A binder for this site on a GCN5-related N-acetyltransferase from Actinomycetes has to suit a chemically mixed surface, where acidic side chains and arginines lie among alanines and other nonpolar residues. Polar groups buried there need partners to replace the water they lose, and nonpolar groups need room to fit. All structures and outcomes described here come from computational prediction, and none is measured.

Target sequence: MELSMSRTSVQVRAAATADAPALRELWTDILRRGSAAEQEADVLSVIEGCADRDDRCIAVAELDGRVAGAVFLEATTLTPLNLDSAVLAVSPHVLPEFRRRGVGTALMDAATRFAEAHGIATVATAAMANSRDANRFMARLSLTPQATLRAASTSAVRSKLSGRRSATRNRGSRQIDKVLAARRLGREHVAS

Starting design, a 63-residue minibinder: MKEEILKLLKEIKELAPSLDKEEKKELKRELKTIQLQYVGGNSDASSEEIKRQFHEVYRELYQ

Co-folded model of the target and the binder:
């Protein structure tokens, strides 16, 4: 029987530098915008960055001799402010042609094993675009929504703030003038 | 299978001090694969030995 050599079950391993082209294709929707070569260089940099750290790993799921999915794992704190230890499973992705073949389960099993190996009691995931199927899958693993990341260009946010500031225009400028005037006068007893 | 993993871990530990940076990178990748496959999860006594040996070798390679 040759099926054992064809790897008919999902196999998980650490990423190697040779995986960068496949991982670029897998993660193109979450990588920095750029050419394929620029994105591949970014992925290679991430793979290389994991090599010397025990708190980071790209887990690659293989099926049928191909990269079928991957997840970036990091042992860190739950958030920059909540310092409880957690393993963050970033962007678990499965190629469309490999869906419903246990690849997602294998990736989350790898995340769980990574947490257990580090003595960490919490696994969290961060995924970009969610589908109803992805949400159901995570919910079955007891992963419930905790927070939302919202992003916009700085110029877009500035534009909307300027609309509000137009109603209060010159207020900040006058405040600065008051501070500068106070410093020139050398007031020793201004409370505030 | 477990014996093969323990033998591999022992060989890595013995080789690590004499390896250059590029050679160590390959062994570090192999260690992470062992970690993903064998170190976590429910364990029995033989799995605890693999976990112990893994951490010993891990320290040698990652300093």
């Amino acid at each position: 029987m040759e099926l054992s050599m064809s790897r008919t079950s999902v196999q998980v391993r650490a990423a190697a530098t040779a995986d960068a082209p496949a991982l670029r294709e897998l993660w193109t929707d979450i990588l920095r915008r750029g050419s394929a070569a620029e994105q591949e260089a970014d992925v290679l940099s991430v793979i290389e960055g994991c090599a010397d750290r025990d708190d980071r790993c790209i887990a690659v799921a293989e099926l049928d001799g191909r990269v079928a999915g991957a997840v970036f794992l990091e042992a860190t704190t739950l958030t920059p402010l909540n310092l409880d230890s957690a393993v963050l499973a970033v962007s678990p992705h499965v190629l469309p042609e490999f869906r419903r073949r246990g690849v997602g389960t294998a990736l989350m099993d790898a995340a769980t094993r990574f947490a257990e190996a580090h003595g960490i009691a919490t696994v969290a995931t961060a995924a970009m675009a969610n589908s109803r199927d992805a949400n159901r899958f995570m919910a079955r693993l007891s992963l419930t929504p905790q927070a939302t990341l919202r992003a916009a260009s700085t110029s877009a946010v500035r534009s909307k703030l300027s609309g509000r500031r137009s109603a209060t225009r010159n207020r900040g400028s006058r405040q600065i003038d008051k501070v500068l005037a106070a410093r020139r006068l050398g007031r020793e007893h201004v409370a505030s | 299978m477990k014996e093969e993993i323990l033998k591999l871990l022992k060989e890595i530990k013995e080789l690590a001090p004499s390896l250059d940076k590029e050679e160590k990178k390959e062994l570090k990748r192999e260690l992470k694969t062992i970690q993903l496959q064998y170190v976590g999860g429910n364990s029995d006594a033989s799995s605890e030995e693999i976990k112990r040996q893994f951490h010993e070798v891990y320290r040698e390679l990652y300093q």

Each variant is compared with the template, the best design up to that point. The first template is the starting design, which cannot be placed reliably on the target, so its residues have no assignable contacts.

The first variant changes lysine 28 to alanine and arginine 29 to leucine, both in the binder's second helix. In simulations of the complex, it is predicted to bind less favorably than the template. Its position remains uncertain, and the cost cannot be divided between the two lost positive charges.

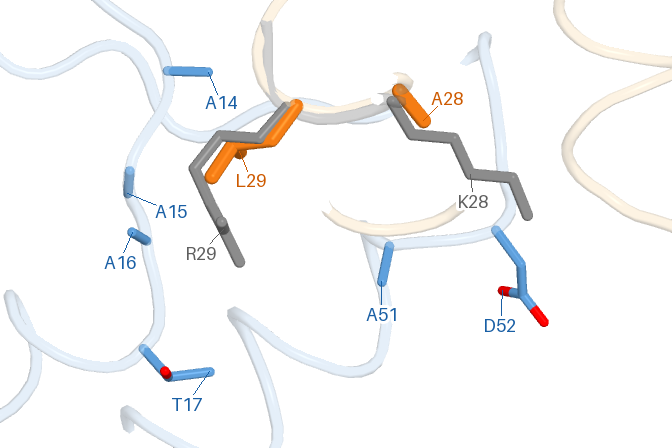
Lysine 28 to alanine and arginine 29 to leucine with target Ala14 to Thr17, Ala51 and Asp52; in the close-ups, old side chains are gray, new ones orange and target residues blue. Dashes in these pictures mark polar contacts in a single prediction; the description keeps to bonds found in a majority of the models.

Lysine 28 to arginine exchanges one basic side chain for another in that helix. Here, predicted binding stays about where it was, and the template is retained. No binding mode emerges, though the conserved charge may account for the tolerance.

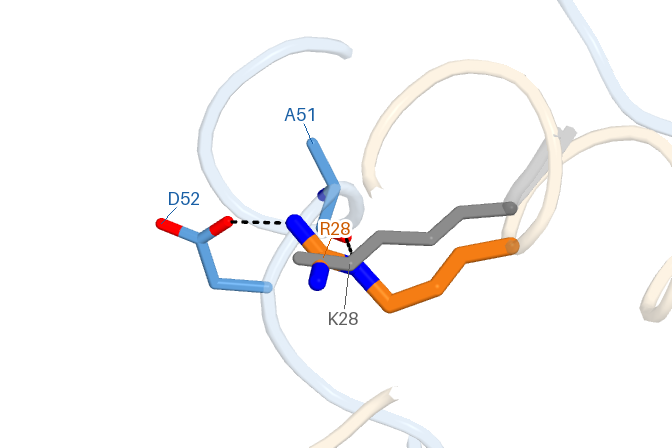
Lysine 28 to arginine, with target Ala51 and Asp52.

Glycine 41 to aspartate and tyrosine 62 to glutamate introduce acids at two binder loop positions. With these mutations, the modelled hold on the target loosens. The complex is still undefined. Added negative charge may suit the site's acidic residues poorly, but neither mutation is tested alone.

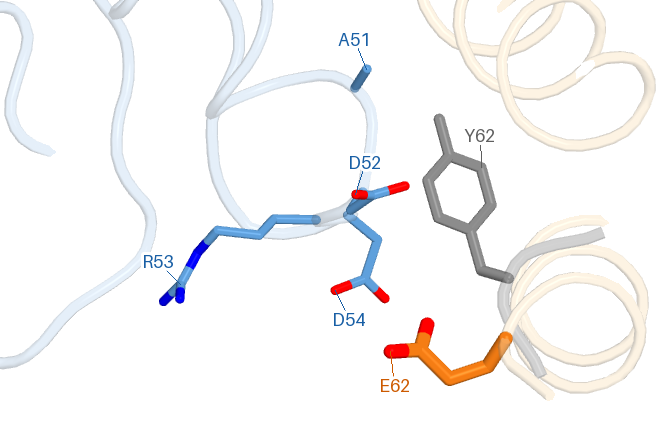
Tyrosine 62 to glutamate, with target Ala51, Asp52, Arg53 and Asp54.

Glycine 40 to tyrosine and glycine 41 to tyrosine put rings into the loop after the second helix. This variant is expected to bind less tightly than the template. It has no dependable placement either; the loop may need the backbone freedom of at least one glycine.

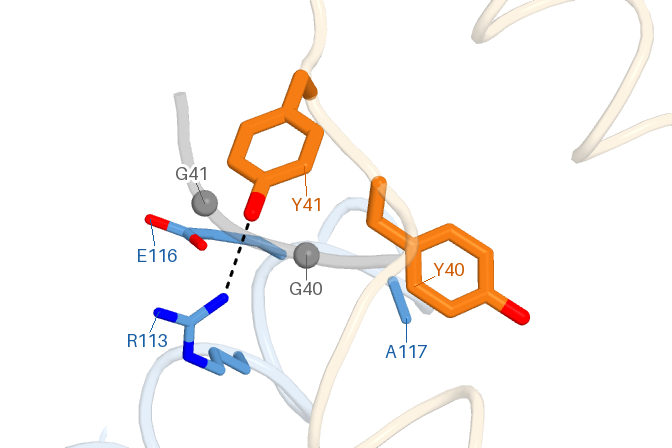
Glycines 40 and 41 to tyrosine, with target Arg113, Glu116 and Ala117.

The next variant returns to the second helix with arginine 29 to lysine and lysine 32 to glutamine. Following these mutations, the binder is predicted to bind less tightly. Contacts remain unresolved, and either the altered shape at 29 or the lost charge at 32 could be responsible.

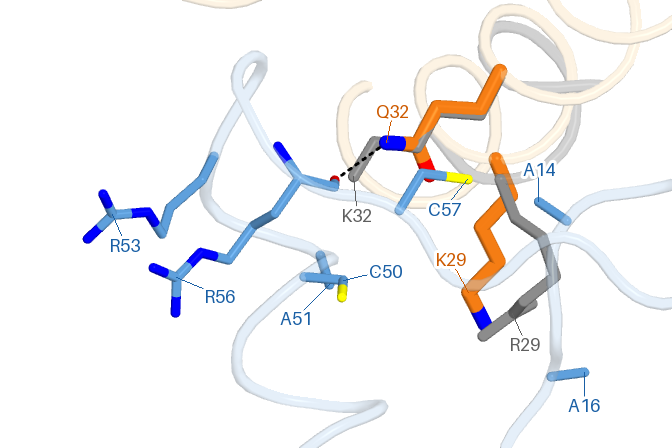
Arginine 29 to lysine and lysine 32 to glutamine, with target Ala14, Ala16, Cys50, Ala51, Arg53, Arg56 and Cys57.

Leucine 36 to tryptophan enlarges a nonpolar side chain in the same helix. This mutation is predicted to yield a looser binder. No reliable interface shows why, although an indole may simply be too large here.

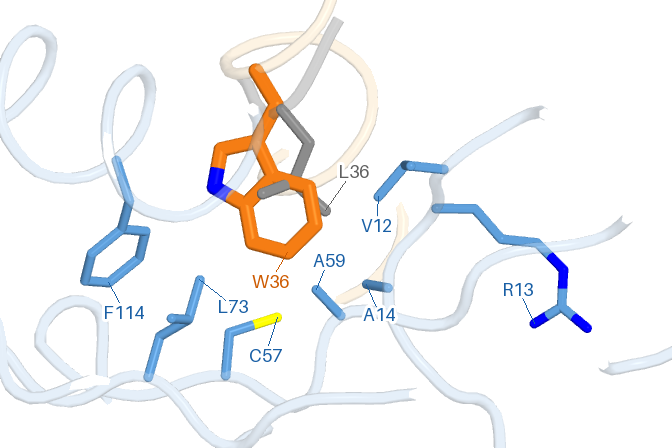
Leucine 36 to tryptophan, with target Val12, Arg13, Ala14, Cys57, Ala59, Leu73 and Phe114.

Arginine 29 to isoleucine replaces a long, charged side chain with a branched hydrocarbon. In simulations, the variant is predicted to bind less favorably and remains poorly located. Every variant lacking Arg29, including the one with lysine, has fared worse, which hints that arginine offers more than charge, though only this one isolates the position.

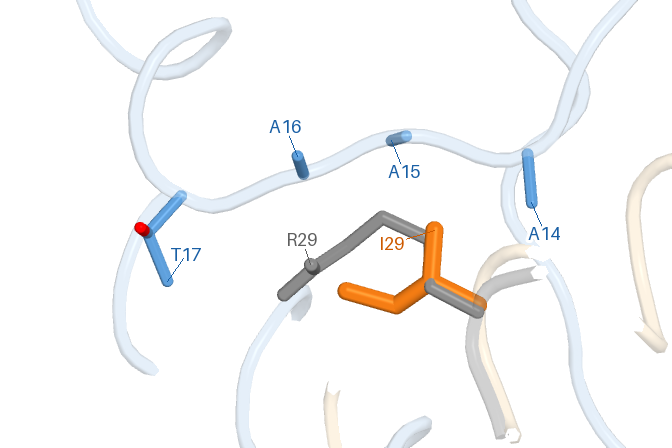
Arginine 29 to isoleucine, with target Ala14, Ala15, Ala16 and Thr17.

Glutamine 37 to tryptophan trades an amide for an aromatic ring late in the second helix. In this case, computed binding gets worse. There are again no trustworthy contacts, so lost hydrogen bonding and excess bulk are both plausible causes.

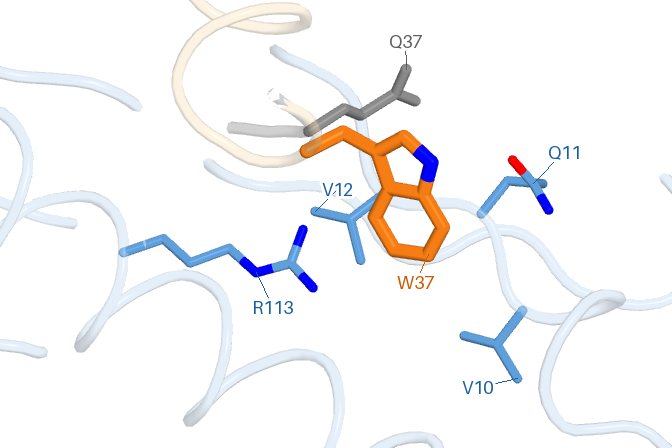
Glutamine 37 to tryptophan, with target Val10, Gln11, Val12 and Arg113.

Tyrosine 62 to phenylalanine removes a hydroxyl near the C terminus of the starting design, still the template. With this mutation, the predicted hold tightens, and the variant becomes the template. The binder now takes a defined position, with Phe62 resting against target Asp52, Arg53 and Asp54. A plain ring may lie on this loop more easily than a polar group that must shed water, which also fits the poorer result of the variant containing Glu62.

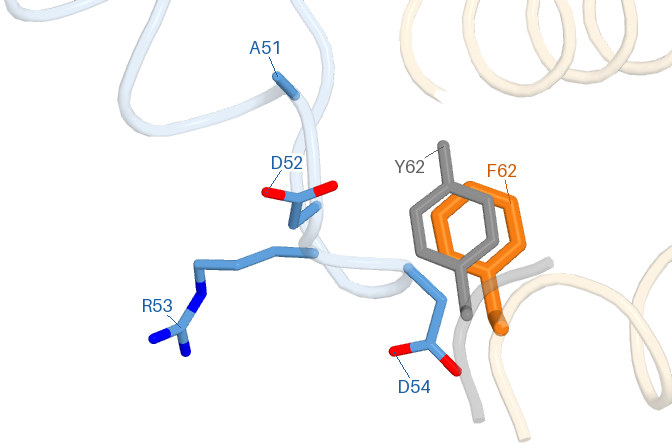
Tyrosine 62 to phenylalanine, with target Ala51, Asp52, Arg53 and Asp54.

Glutamine 35 to tyrosine alters a second-helix residue that lies against target Phe114 and Ala117. The variant is predicted to bind far less tightly than the template and is dropped. The defined binding mode disappears, suggesting that a rigid ring cannot fit where the slender glutamine meets the target helix.

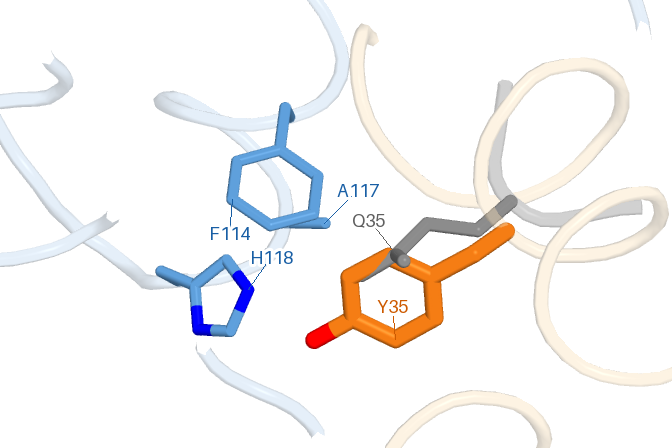
Glutamine 35 to tyrosine, with target Phe114, Ala117 and His118.

Leucine 6 to isoleucine, in the first helix, is combined with phenylalanine 54 to tyrosine, in the third. Neither original residue touches the target consistently. Following these mutations, the binder is expected to bind more tightly, and both are carried forward. The new residues also lack persistent target contacts, but the interface shifts elsewhere. Binder Lys25 meets target Asp52, while Gln35 hydrogen-bonds to the backbone of target Arg113 and the Val39 backbone bonds to that same arginine. Binder Arg29 is no longer close to the like charge of target Arg13, and Tyr58 loses a hydrogen bond to the target's Asp54 backbone. The effect is probably indirect, perhaps through helix packing, and cannot be credited to either mutation alone.

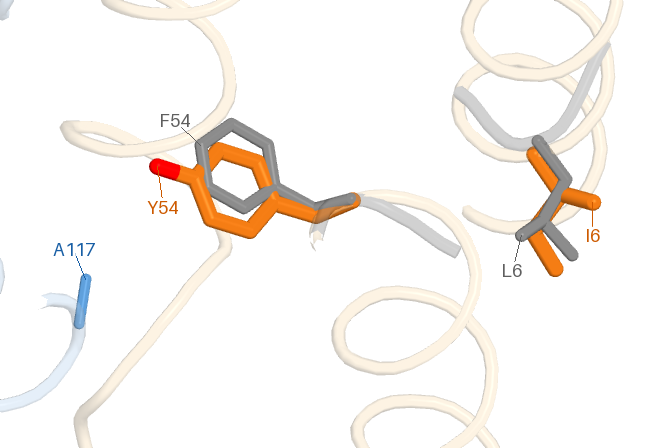
Leucine 6 to isoleucine and phenylalanine 54 to tyrosine, with target Ala117.

Lysine 32 to leucine replaces a second-helix side chain that hydrogen-bonds to the backbone of target Cys50, Arg53 and Arg56 and touches Cys57. Applied to the template, it is expected to yield a much looser binder. The binder can no longer be placed with confidence. Lysine's ammonium group likely anchors it among backbone carbonyls, to which leucine cannot donate hydrogen bonds.

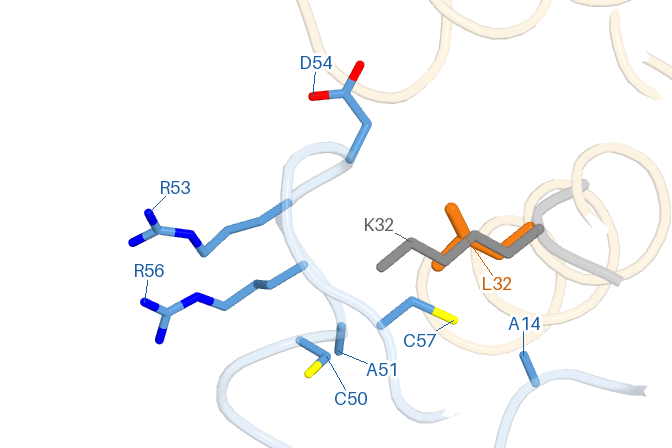
Lysine 32 to leucine, with target Ala14, Cys50, Ala51, Arg53, Asp54, Arg56 and Cys57.

Lysine 32 to tyrosine puts a phenol in place of the same backbone-bonding side chain. In simulations, this variant is predicted to bind far less favorably, and the template keeps its lysine. The binding mode is again lost. A neutral hydroxyl on a stiff ring apparently cannot replace a flexible, charged donor, in keeping with the leucine result and the earlier variant containing Gln32.

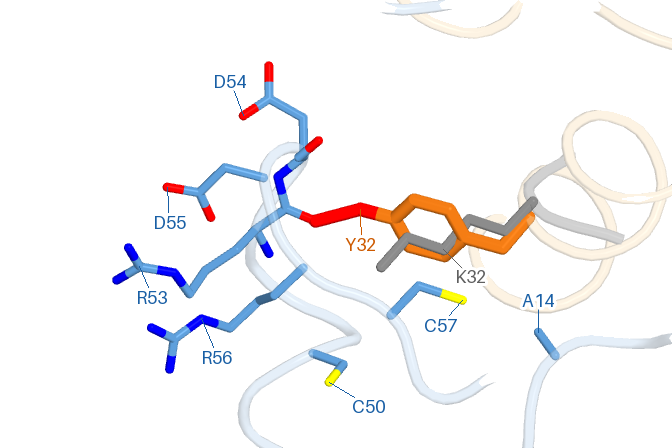
Lysine 32 to tyrosine, with target Ala14, Cys50, Arg53 to Arg56 and Cys57.

Valine 39 to isoleucine lengthens a binder loop residue whose backbone hydrogen-bonds to target Arg113. Here, predicted binding gets better, and the variant becomes the template. Ile39 keeps that bond and also reaches target Ala117. The extra carbon probably supplies a small nonpolar contact without disturbing the loop.

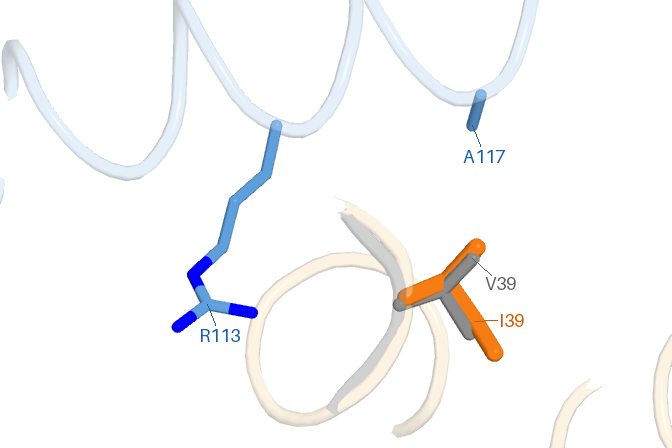
Valine 39 to isoleucine, with target Arg113 and Ala117.

Tyrosine 58 to lysine changes a third-helix residue that leans on target Asp54 and hydrogen-bonds to it. With this mutation, the modelled hold tightens, and it is carried forward. Lys58 still touches Asp54 but loses the hydrogen bond. A positive charge near the acidic loop may help, although no salt bridge appears and the contacts alone do not explain the gain.

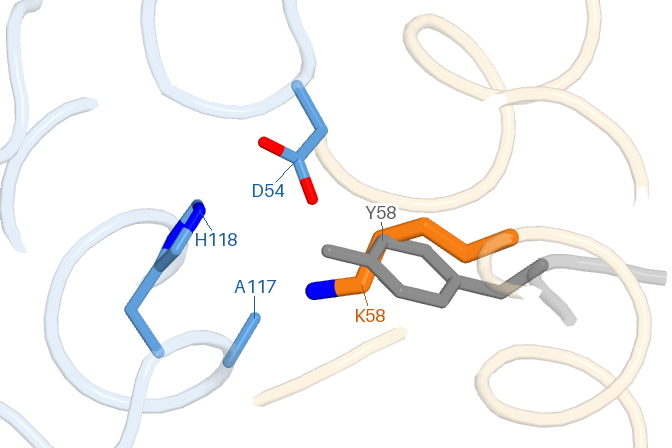
Tyrosine 58 to lysine, with target Asp54, Ala117 and His118.

This variant is the best overall, with a confidently modelled interface and far better predicted binding than the starting design. It carries Ile6, Ile39, Tyr54, Lys58 and Phe62.

Final sequence: MKEEIIKLLKEIKELAPSLDKEEKKELKRELKTIQLQYIGGNSDASSEEIKRQYHEVKRELFQ

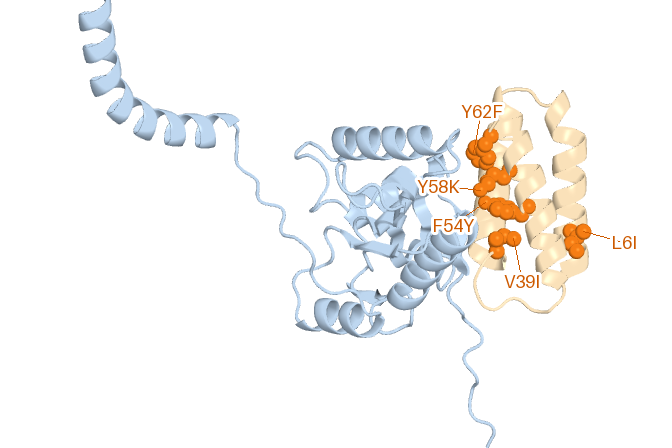
The final complex, with the target pale blue, the binder pale orange and side chains that differ from the start as orange spheres.

The predictions favor an interface carried mainly by the binder's second helix. Lysine suits position 32, where it bonds to the target backbone at Cys50, Arg53 and Arg56. Lys25 and Lys28 form salt bridges with target Glu48 and Asp52, respectively, and arginine is tolerated at 28 in the starting design. Arg29 lies against target Ala14 and Ala16, despite being near Arg13 again in the final model. Leu36 fits among target Val12, Arg13, Ala14, Ala59 and Ala110, while Thr33, Gln35 and Gln37 offer modest-sized polar groups to the target backbone at Ala14, Arg113 and Val12, respectively.

Beyond that helix, the predictions favor isoleucine at 39 against target Ala117, followed by glycines whose backbones bond to target Arg113 and Glu116. They also favor lysine at 58 and phenylalanine at 62 along the target's Asp52 to Asp54 loop, with Ile6 and Tyr54 supported only as a pair. They argue most strongly against replacing Lys32 with a neutral residue or placing tyrosine at 35. On evidence from the poorly placed starting design, they also disfavor losing Arg29, tryptophan at 36 or 37, paired tyrosines at 40 and 41, and paired acids at 41 and 62.